Scientist: The surface our antibody Fv covers is an acidic helix and the neighbouring strands of a bacterial dodecin domain-containing protein.

The target sequence is MSVARVTELTSSSKMSFEDAIENGIKRASETLENIEGAWVQDMKVTCKNGKIDEYRVNLKVTFVLR

The starting design is VH: QVHLVQSGAEVKKPGASVKVSCKASGYTFLQSTIHWVRQAPGQRLEWMGWIVPRAGVTRYSQKFQDRVTITRDTSASTAYMELSSLRSEDTAVYYCALIRFNTLIFTLDIWGQGTMVTVSS VL: DIVMTQSPDSLAVSLGERATINCKSSQNLFFEDYEKNYLAWYQQKPGQPPKLLFYWASTRFSGVPDRFSGSGSGTDFTLTISSLQAEDVAVYYCHQRRYSPLTFGGGTKVEIK

Co-folded model of the target and the binder:
Amino acid sequence: MSVARVTELTSSSKMSFEDAIENGIKRASETLENIEGAWVQDMKVTCKNGKIDEYRVNLKVTFVLR
Amino acid sequence: QVHLVQSGAEVKKPGASVKVSCKASGYTFLQSTIHWVRQAPGQRLEWMGWIVPRAGVTRYSQKFQDRVTITRDTSASTAYMELSSLRSEDTAVYYCALIRFNTLIFTLDIWGQGTMVTVSS
Amino acid sequence: DIVMTQSPDSLAVSLGERATINCKSSQNLFFEDYEKNYLAWYQQKPGQPPKLLFYWASTRFSGVPDRFSGSGSGTDFTLTISSLQAEDVAVYYCHQRRYSPLTFGGGTKVEIK
């Protein structure tokens, strides 16, 4: 029997939403063990001069304790 | 059992437009990026662009920027690629493919069956 | 645009023999921040879509036979089939996703000698 926890984080990328998600997972893995998945809760862009500047995501990251 | 099912083959005249559909099933449509990739007969695969269905945000290859439009219908779990001002060199198989966010692979792992578009006068 | 160059263009190998496919990228695909090479390998048979074999250069996708291996880093990558089987006859493509636009190699057709 195992217990999983969910933590929420935000991350960004100038390249894409996929990269923003990947960055978020990479940073989470530096402090959390056994990451099983991520769920995208929200996606936003910021704009500069009418063009997309950053891709931002809000993630729920699932990881298993013990 | 993730599946991408594309619309059927099309024959078009130069100057016309084509719209190819890509219906997703077996997974959460809003937790993915949908990419469009084409392959002319005997040629390499060529990336056209992507859409993130949740946000409706697209990015296009500069080569296709002026002629391609990628859209989606979230209620139908379907993405669309429309290519306008068709030329004979647009004859190709058009694929949709996806990256699923929750797999942590971040690579195109599921592909549609392909849609042949033939442009001839 | 990142040019992906494969060699050879075609390869004939006897059943049970080793097949070696090379891929060279015009730019470094190793992203230090994530410690990953953004290189994938695909197999494509006539009339079928590409099938993923490897991602991050050397990570085997689920269901890919052990006779396949992916190696390399940076700009030089190799796909190896250690003991060619009849079902391995296909065209193989390398693919990079570190830079937009995403690009594919020209393909290597593998045939039985």

Colleague: Structures and outcomes here all come from computation, with nothing measured experimentally. Numbering runs sequentially along each chain. Antibody residues are marked heavy or light, and unmarked ones are the target's.

Scientist: What does heavy F106→L + light Y34→S do, in CDR-H3 and CDR-L1?

Colleague: It is predicted to weaken binding. The phenylalanine lay against I21 and E22, while the tyrosine hydrogen-bonded to D19 and touched E22, N23 and K26. The mutant cannot be placed reliably, so its contacts are unknown, and we keep the start.

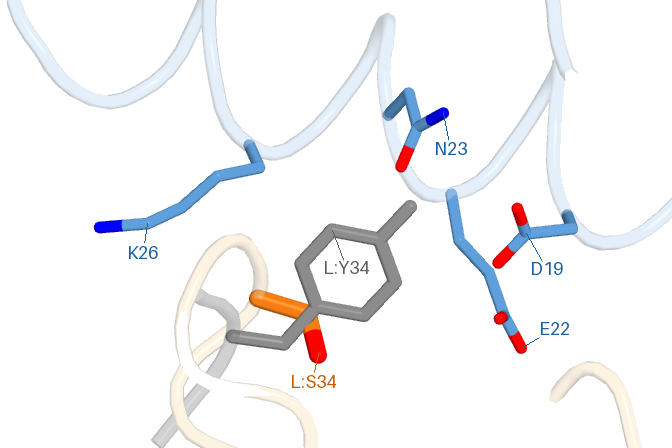
Light Y34→S beside D19, E22, N23 and K26, with the old side chain gray, the new one orange and target residues blue. These views use one predicted model apiece and draw its polar contacts as dashes; the discussion ignores those that don't recur across predictions.

Scientist: And light F30→Y + F31→N + Y38→K, all in CDR-L1?

Colleague: That is a better predicted binder and becomes the working design. Light Y38 hydrogen-bonded to E22; lysine forms salt bridges with both D19 and E22, plausibly suiting this acidic patch. Light E35 also pairs with K26. The other mutated positions make no lasting target contact, but no mutation is isolated.

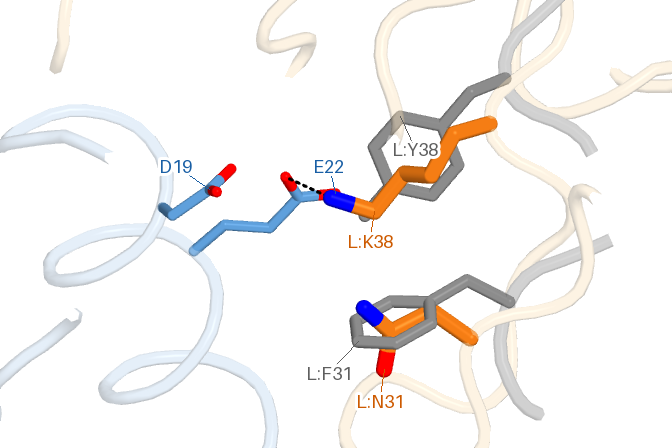
Light Y38→K and F31→N with D19 and E22.

Scientist: Next comes heavy T33→S + light Y34→S, in CDR-H1 and CDR-L1.

Colleague: The pair is predicted to boost binding, so both carry forward. Heavy S33 keeps threonine's hydrogen bond to E18. Light S34 gives up the tyrosine's contacts with D19 and N23 but still touches E22, which light K38 now packs against. The same serine was in the first round's setback, so context may matter.

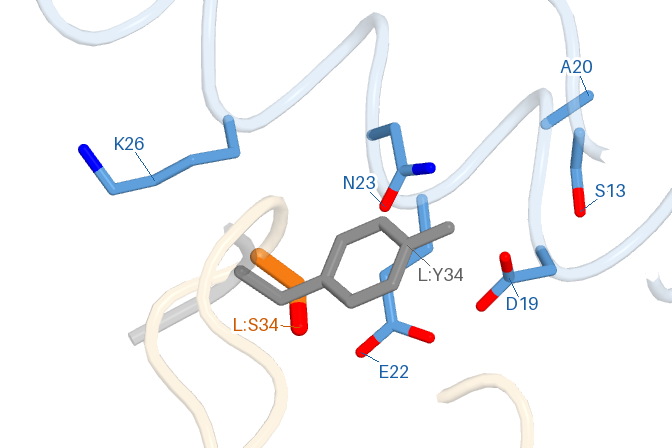
Light Y34→S with S13, D19, A20, E22, N23 and K26.

Scientist: How about heavy V57→A + light E35→D?

Colleague: This gives a poorer predicted binder. In CDR-H2, valine covered F17 and V45, whereas alanine only grazes F17. In CDR-L1, aspartate loses glutamate's salt bridge to K26. Both side chains may be too short.

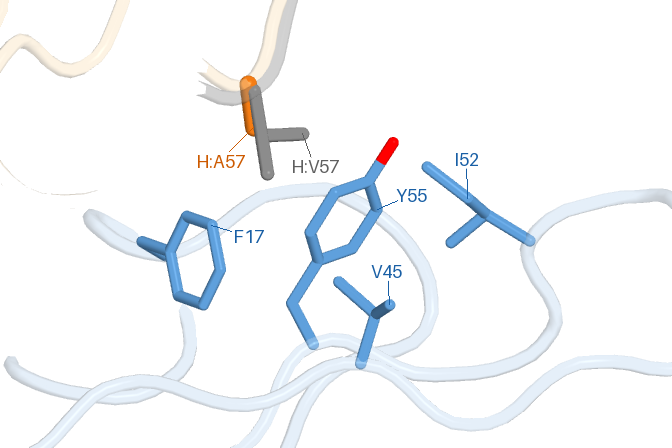
Heavy V57→A with F17, V45, I52 and Y55.

Scientist: What of heavy N102→S + heavy L104→I + light R98→N, in the two CDR3 loops?

Colleague: Predicted binding holds steady, and the working design stays. Isoleucine rests on I25 as leucine did, and the other positions merely brush the target, around A38 and M15.

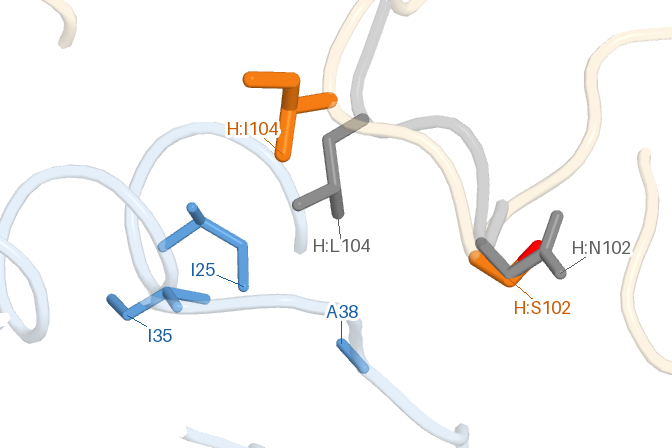
Heavy L104→I and N102→S with I25, I35 and A38.

Scientist: Suppose we make heavy S33→T + light S34→R.

Colleague: That is predicted to diminish binding. Threonine keeps the E18 bond, and arginine adds a salt bridge to D19 and a hydrogen bond to N23. However, light K38 loses its bridge to D19, and light E35 its bridge to K26. The arginine may be competing with existing partners.

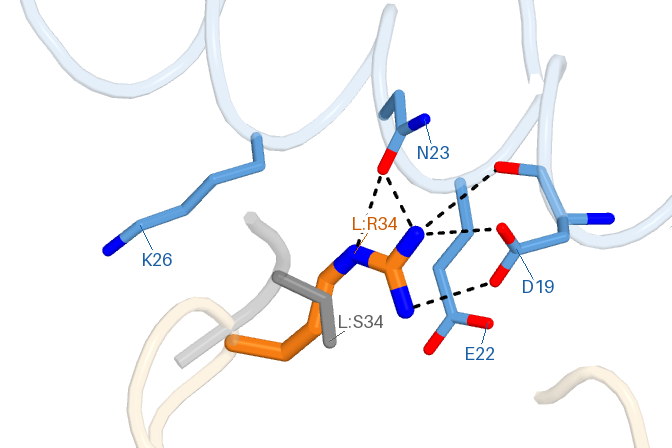
Light S34→R with D19, E22, N23 and K26.

Scientist: And heavy I99→E + light S100→L, in CDR-H3 and CDR-L3?

Colleague: We get a far poorer predicted binder. Isoleucine packed against E18; glutamate sets a negative charge beside it, and the hydrogen bonds from heavy S33 and H35 to E18 disappear. Repulsion is a likely cause, though the leucine also loses serine's contact with M15.

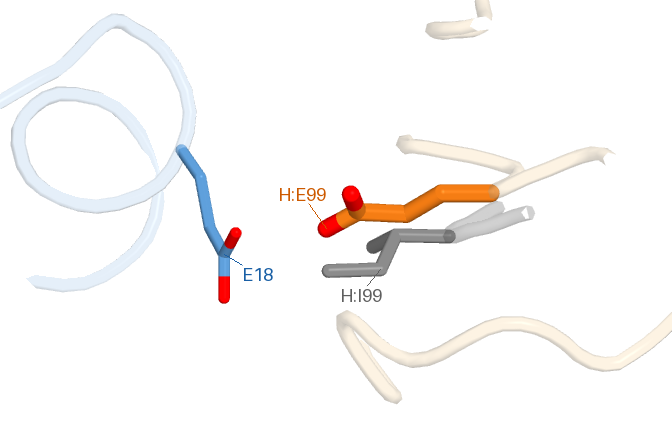
Heavy I99→E with E18.

Scientist: What happens with heavy I99→V + F106→L, both in CDR-H3?

Colleague: They are predicted to strengthen binding and join the working design. Valine still meets E18, leucine still meets I21 and E22, and light N31 gains a hydrogen bond to D19. Smaller hydrophobic side chains may let the helix settle more comfortably, although this leucine was also in the first round's pair.

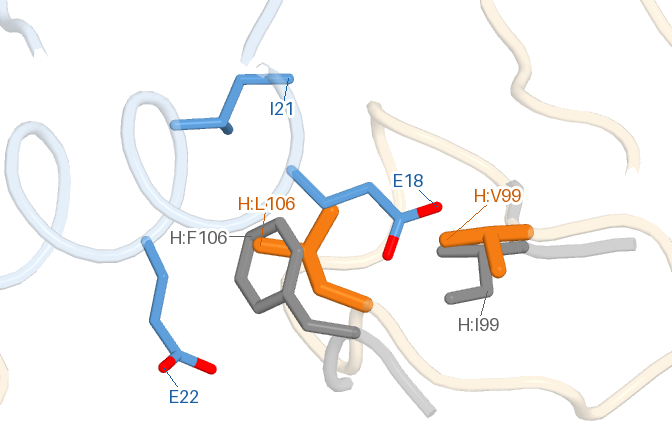
Heavy F106→L and I99→V with E18, I21 and E22.

Scientist: In the same loop, what about heavy F101→Y + L106→Y?

Colleague: The modelled result is a much poorer binder. Heavy Y101 retains I21 and V40 but loses M43, and heavy Y106 trades I21 for I25. Added bulk and hydroxyl groups probably fit this hydrophobic patch badly.

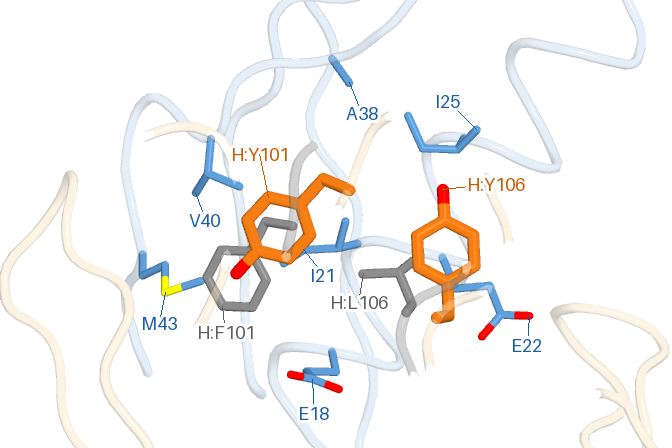
Heavy F101→Y and L106→Y with E18, I21, E22, I25, A38, V40 and M43.

Scientist: Then heavy N102→D + light S100→P?

Colleague: Predicted binding is essentially unchanged, so neither is kept. Before and after, these positions only skim the edge of the site, the heavy one near G37 and A38, the light one near M15.

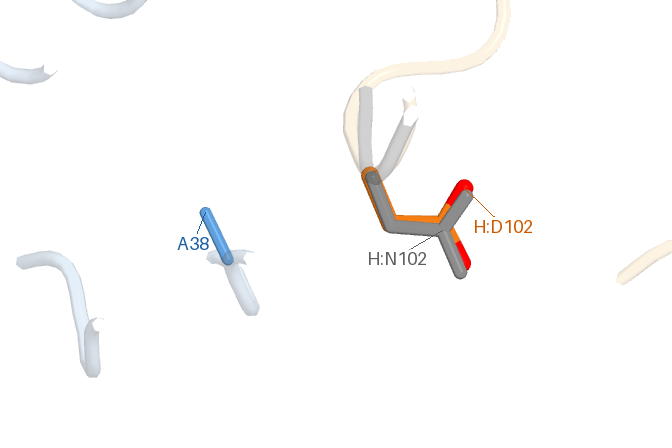
Heavy N102→D with A38.

Scientist: How does heavy Q31→L + light D33→G + light R98→V fare?

Colleague: It is predicted to weaken binding sharply. In CDR-H1, glutamine lay against W39 and V40 and hydrogen-bonded to the V40 backbone. Leucine cannot make that bond and keeps only W39. The light positions, in CDR-L1 and CDR-L3, hardly reach the target, so I suspect the glutamine's loss, though light N31 also releases D19.

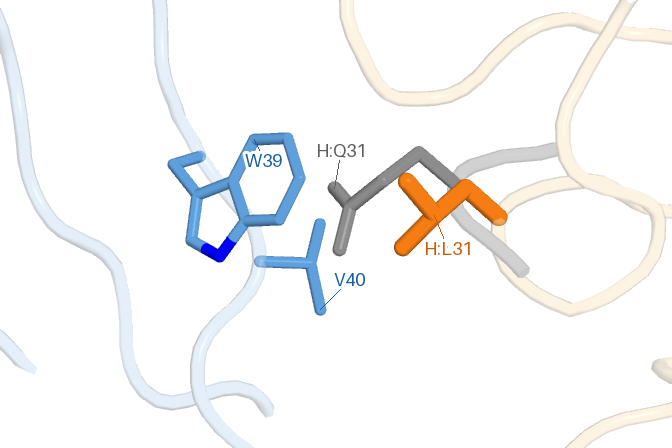
Heavy Q31→L with W39 and V40.

Scientist: And heavy S33→Q + I105→Q?

Colleague: A large drop in binding is predicted. Glutamine loses serine's hydrogen bond to E18, and heavy H35 loses its own, suggesting little room for a long side chain here. In CDR-H3, heavy I105 only grazed E22, and its replacement makes no stable contact.

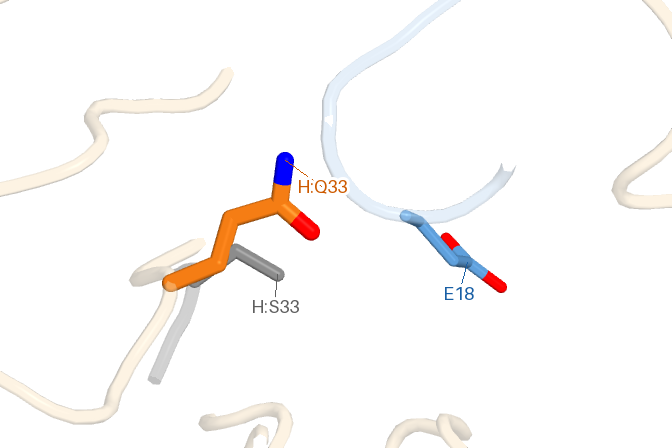
Heavy S33→Q with E18.

Scientist: What about heavy V57→P + heavy L104→I + light D33→N?

Colleague: That combination is a far poorer predicted binder. Proline still touches F17, isoleucine keeps I25 but loses I35, and the light position stays peripheral. These contacts explain little of the drop; proline might strain CDR-H2.

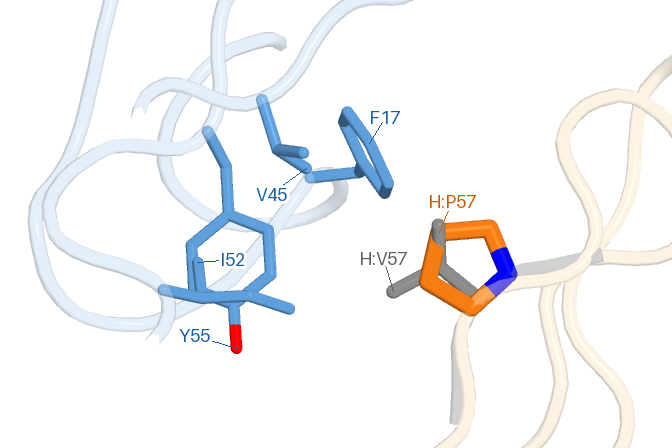
Heavy V57→P with F17, V45, I52 and Y55.

Scientist: Consider heavy Q31→G + light K38→L.

Colleague: Together they are predicted to diminish binding greatly. Glycine abandons W39 and V40, while uncharged leucine cannot replace the salt bridges to D19 and E22. Either loss could be responsible.

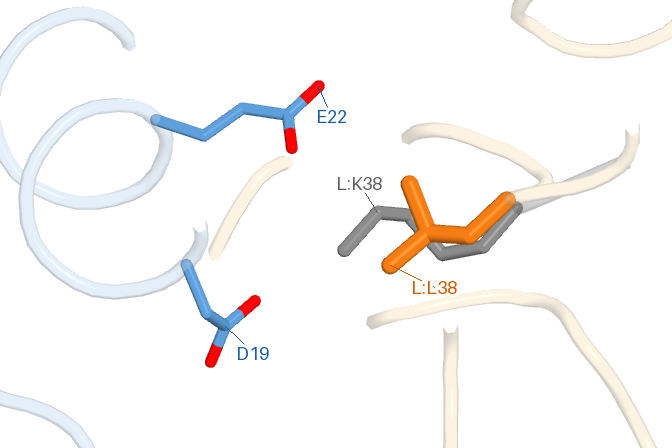
Light K38→L with D19 and E22.

Scientist: What does heavy A55→V + R59→H do in CDR-H2?

Colleague: It makes little difference to predicted binding and is not adopted. Valine covers F17 and M43 as alanine did. Histidine loses arginine's hydrogen bond to the M15 backbone, while heavy R54 gains one to the V40 backbone, perhaps compensating.

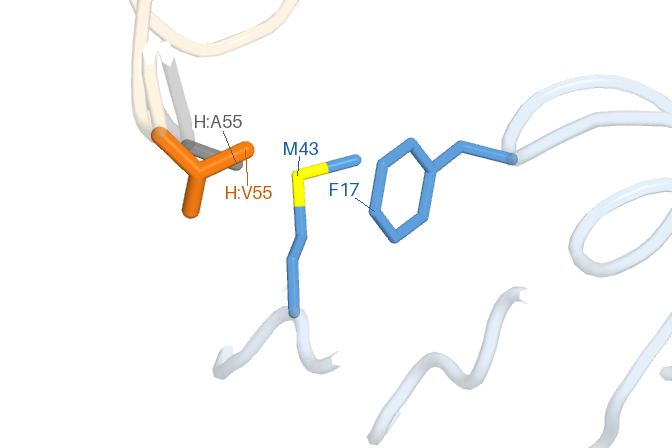
Heavy A55→V with F17 and M43.

Scientist: And light N31→D + F61→A?

Colleague: Predicted binding stays level, so the working design stands. Aspartate replaces a hydrogen bond to D19 with a nearby like charge, but light R97 gains a salt bridge to D19, which may offset that. The CDR-L2 position has no sustained target contact either way.

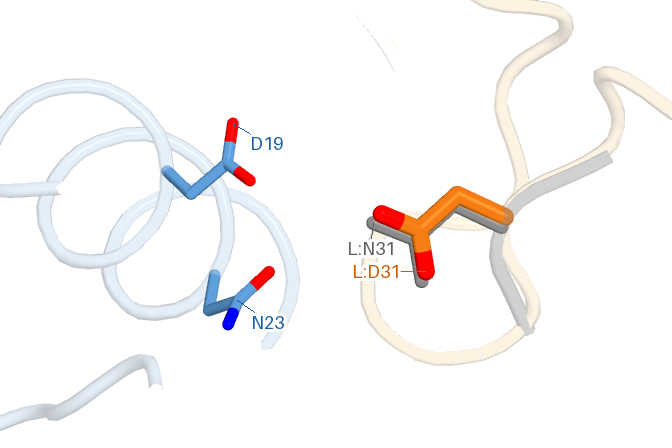
Light N31→D with D19 and N23.

Scientist: How about heavy V99→I + light L102→P?

Colleague: Those are predicted to weaken binding. Isoleucine still packs against E18, but heavy S33 no longer does, and the CDR-L3 proline loses a faint contact with M15. Crowding beside E18 is possible, though the proline could equally be responsible.

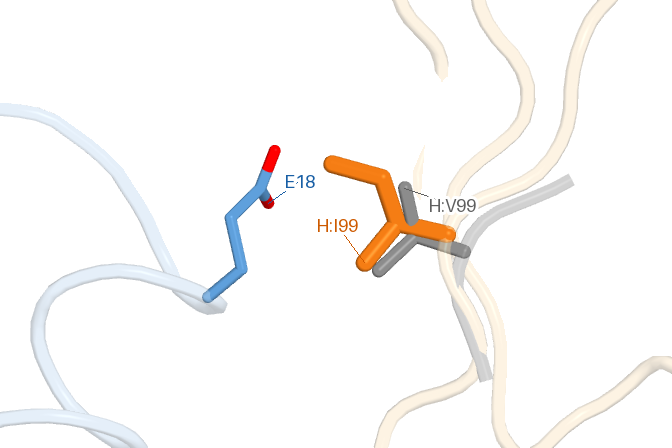
Heavy V99→I with E18.

Scientist: Which design comes out best overall?

Colleague: The one carrying heavy T33→S + I99→V + F106→L and light F30→Y + F31→N + Y34→S + Y38→K. It is a far better predicted binder than the start, with a confidently modelled interface.

Its sequence is VH: QVHLVQSGAEVKKPGASVKVSCKASGYTFLQSSIHWVRQAPGQRLEWMGWIVPRAGVTRYSQKFQDRVTITRDTSASTAYMELSSLRSEDTAVYYCALVRFNTLILTLDIWGQGTMVTVSS VL: DIVMTQSPDSLAVSLGERATINCKSSQNLYNEDSEKNKLAWYQQKPGQPPKLLFYWASTRFSGVPDRFSGSGSGTDFTLTISSLQAEDVAVYYCHQRRYSPLTFGGGTKVEIK

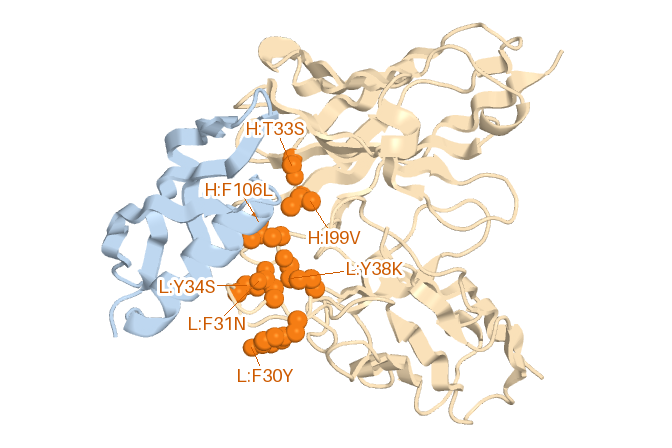
The final complex, with the target pale blue, the binder pale orange and side chains that differ from the start as orange spheres.

Scientist: So what does this target want from a binder?

Colleague: Most mutations came in groups, so individual roles are inferred. The predictions favor positive charges facing the acidic helix: light K38 for D19 and E22, and light R97 for E18 and E22. They also favor a close, uncharged fit around E18, with hydrogen bonds from heavy S33 and H35 and a compact heavy V99. Light S34 does well small, and light E35 long enough to pair with K26.

Hydrophobic side chains suit the rest: heavy W50, V52, A55 and V57 over F17, heavy F101 against I21, V40 and M43, and heavy L104 and L106 along the helix. Heavy Q31 supplies a hydrogen bond to the strand backbone at V40.

The predictions argue against an acid or a long side chain crowding E18, tyrosines at heavy 101 and 106 together, alanine or proline at heavy 57, and giving up heavy Q31 or light K38. They also discourage a new charge that displaces existing salt bridges.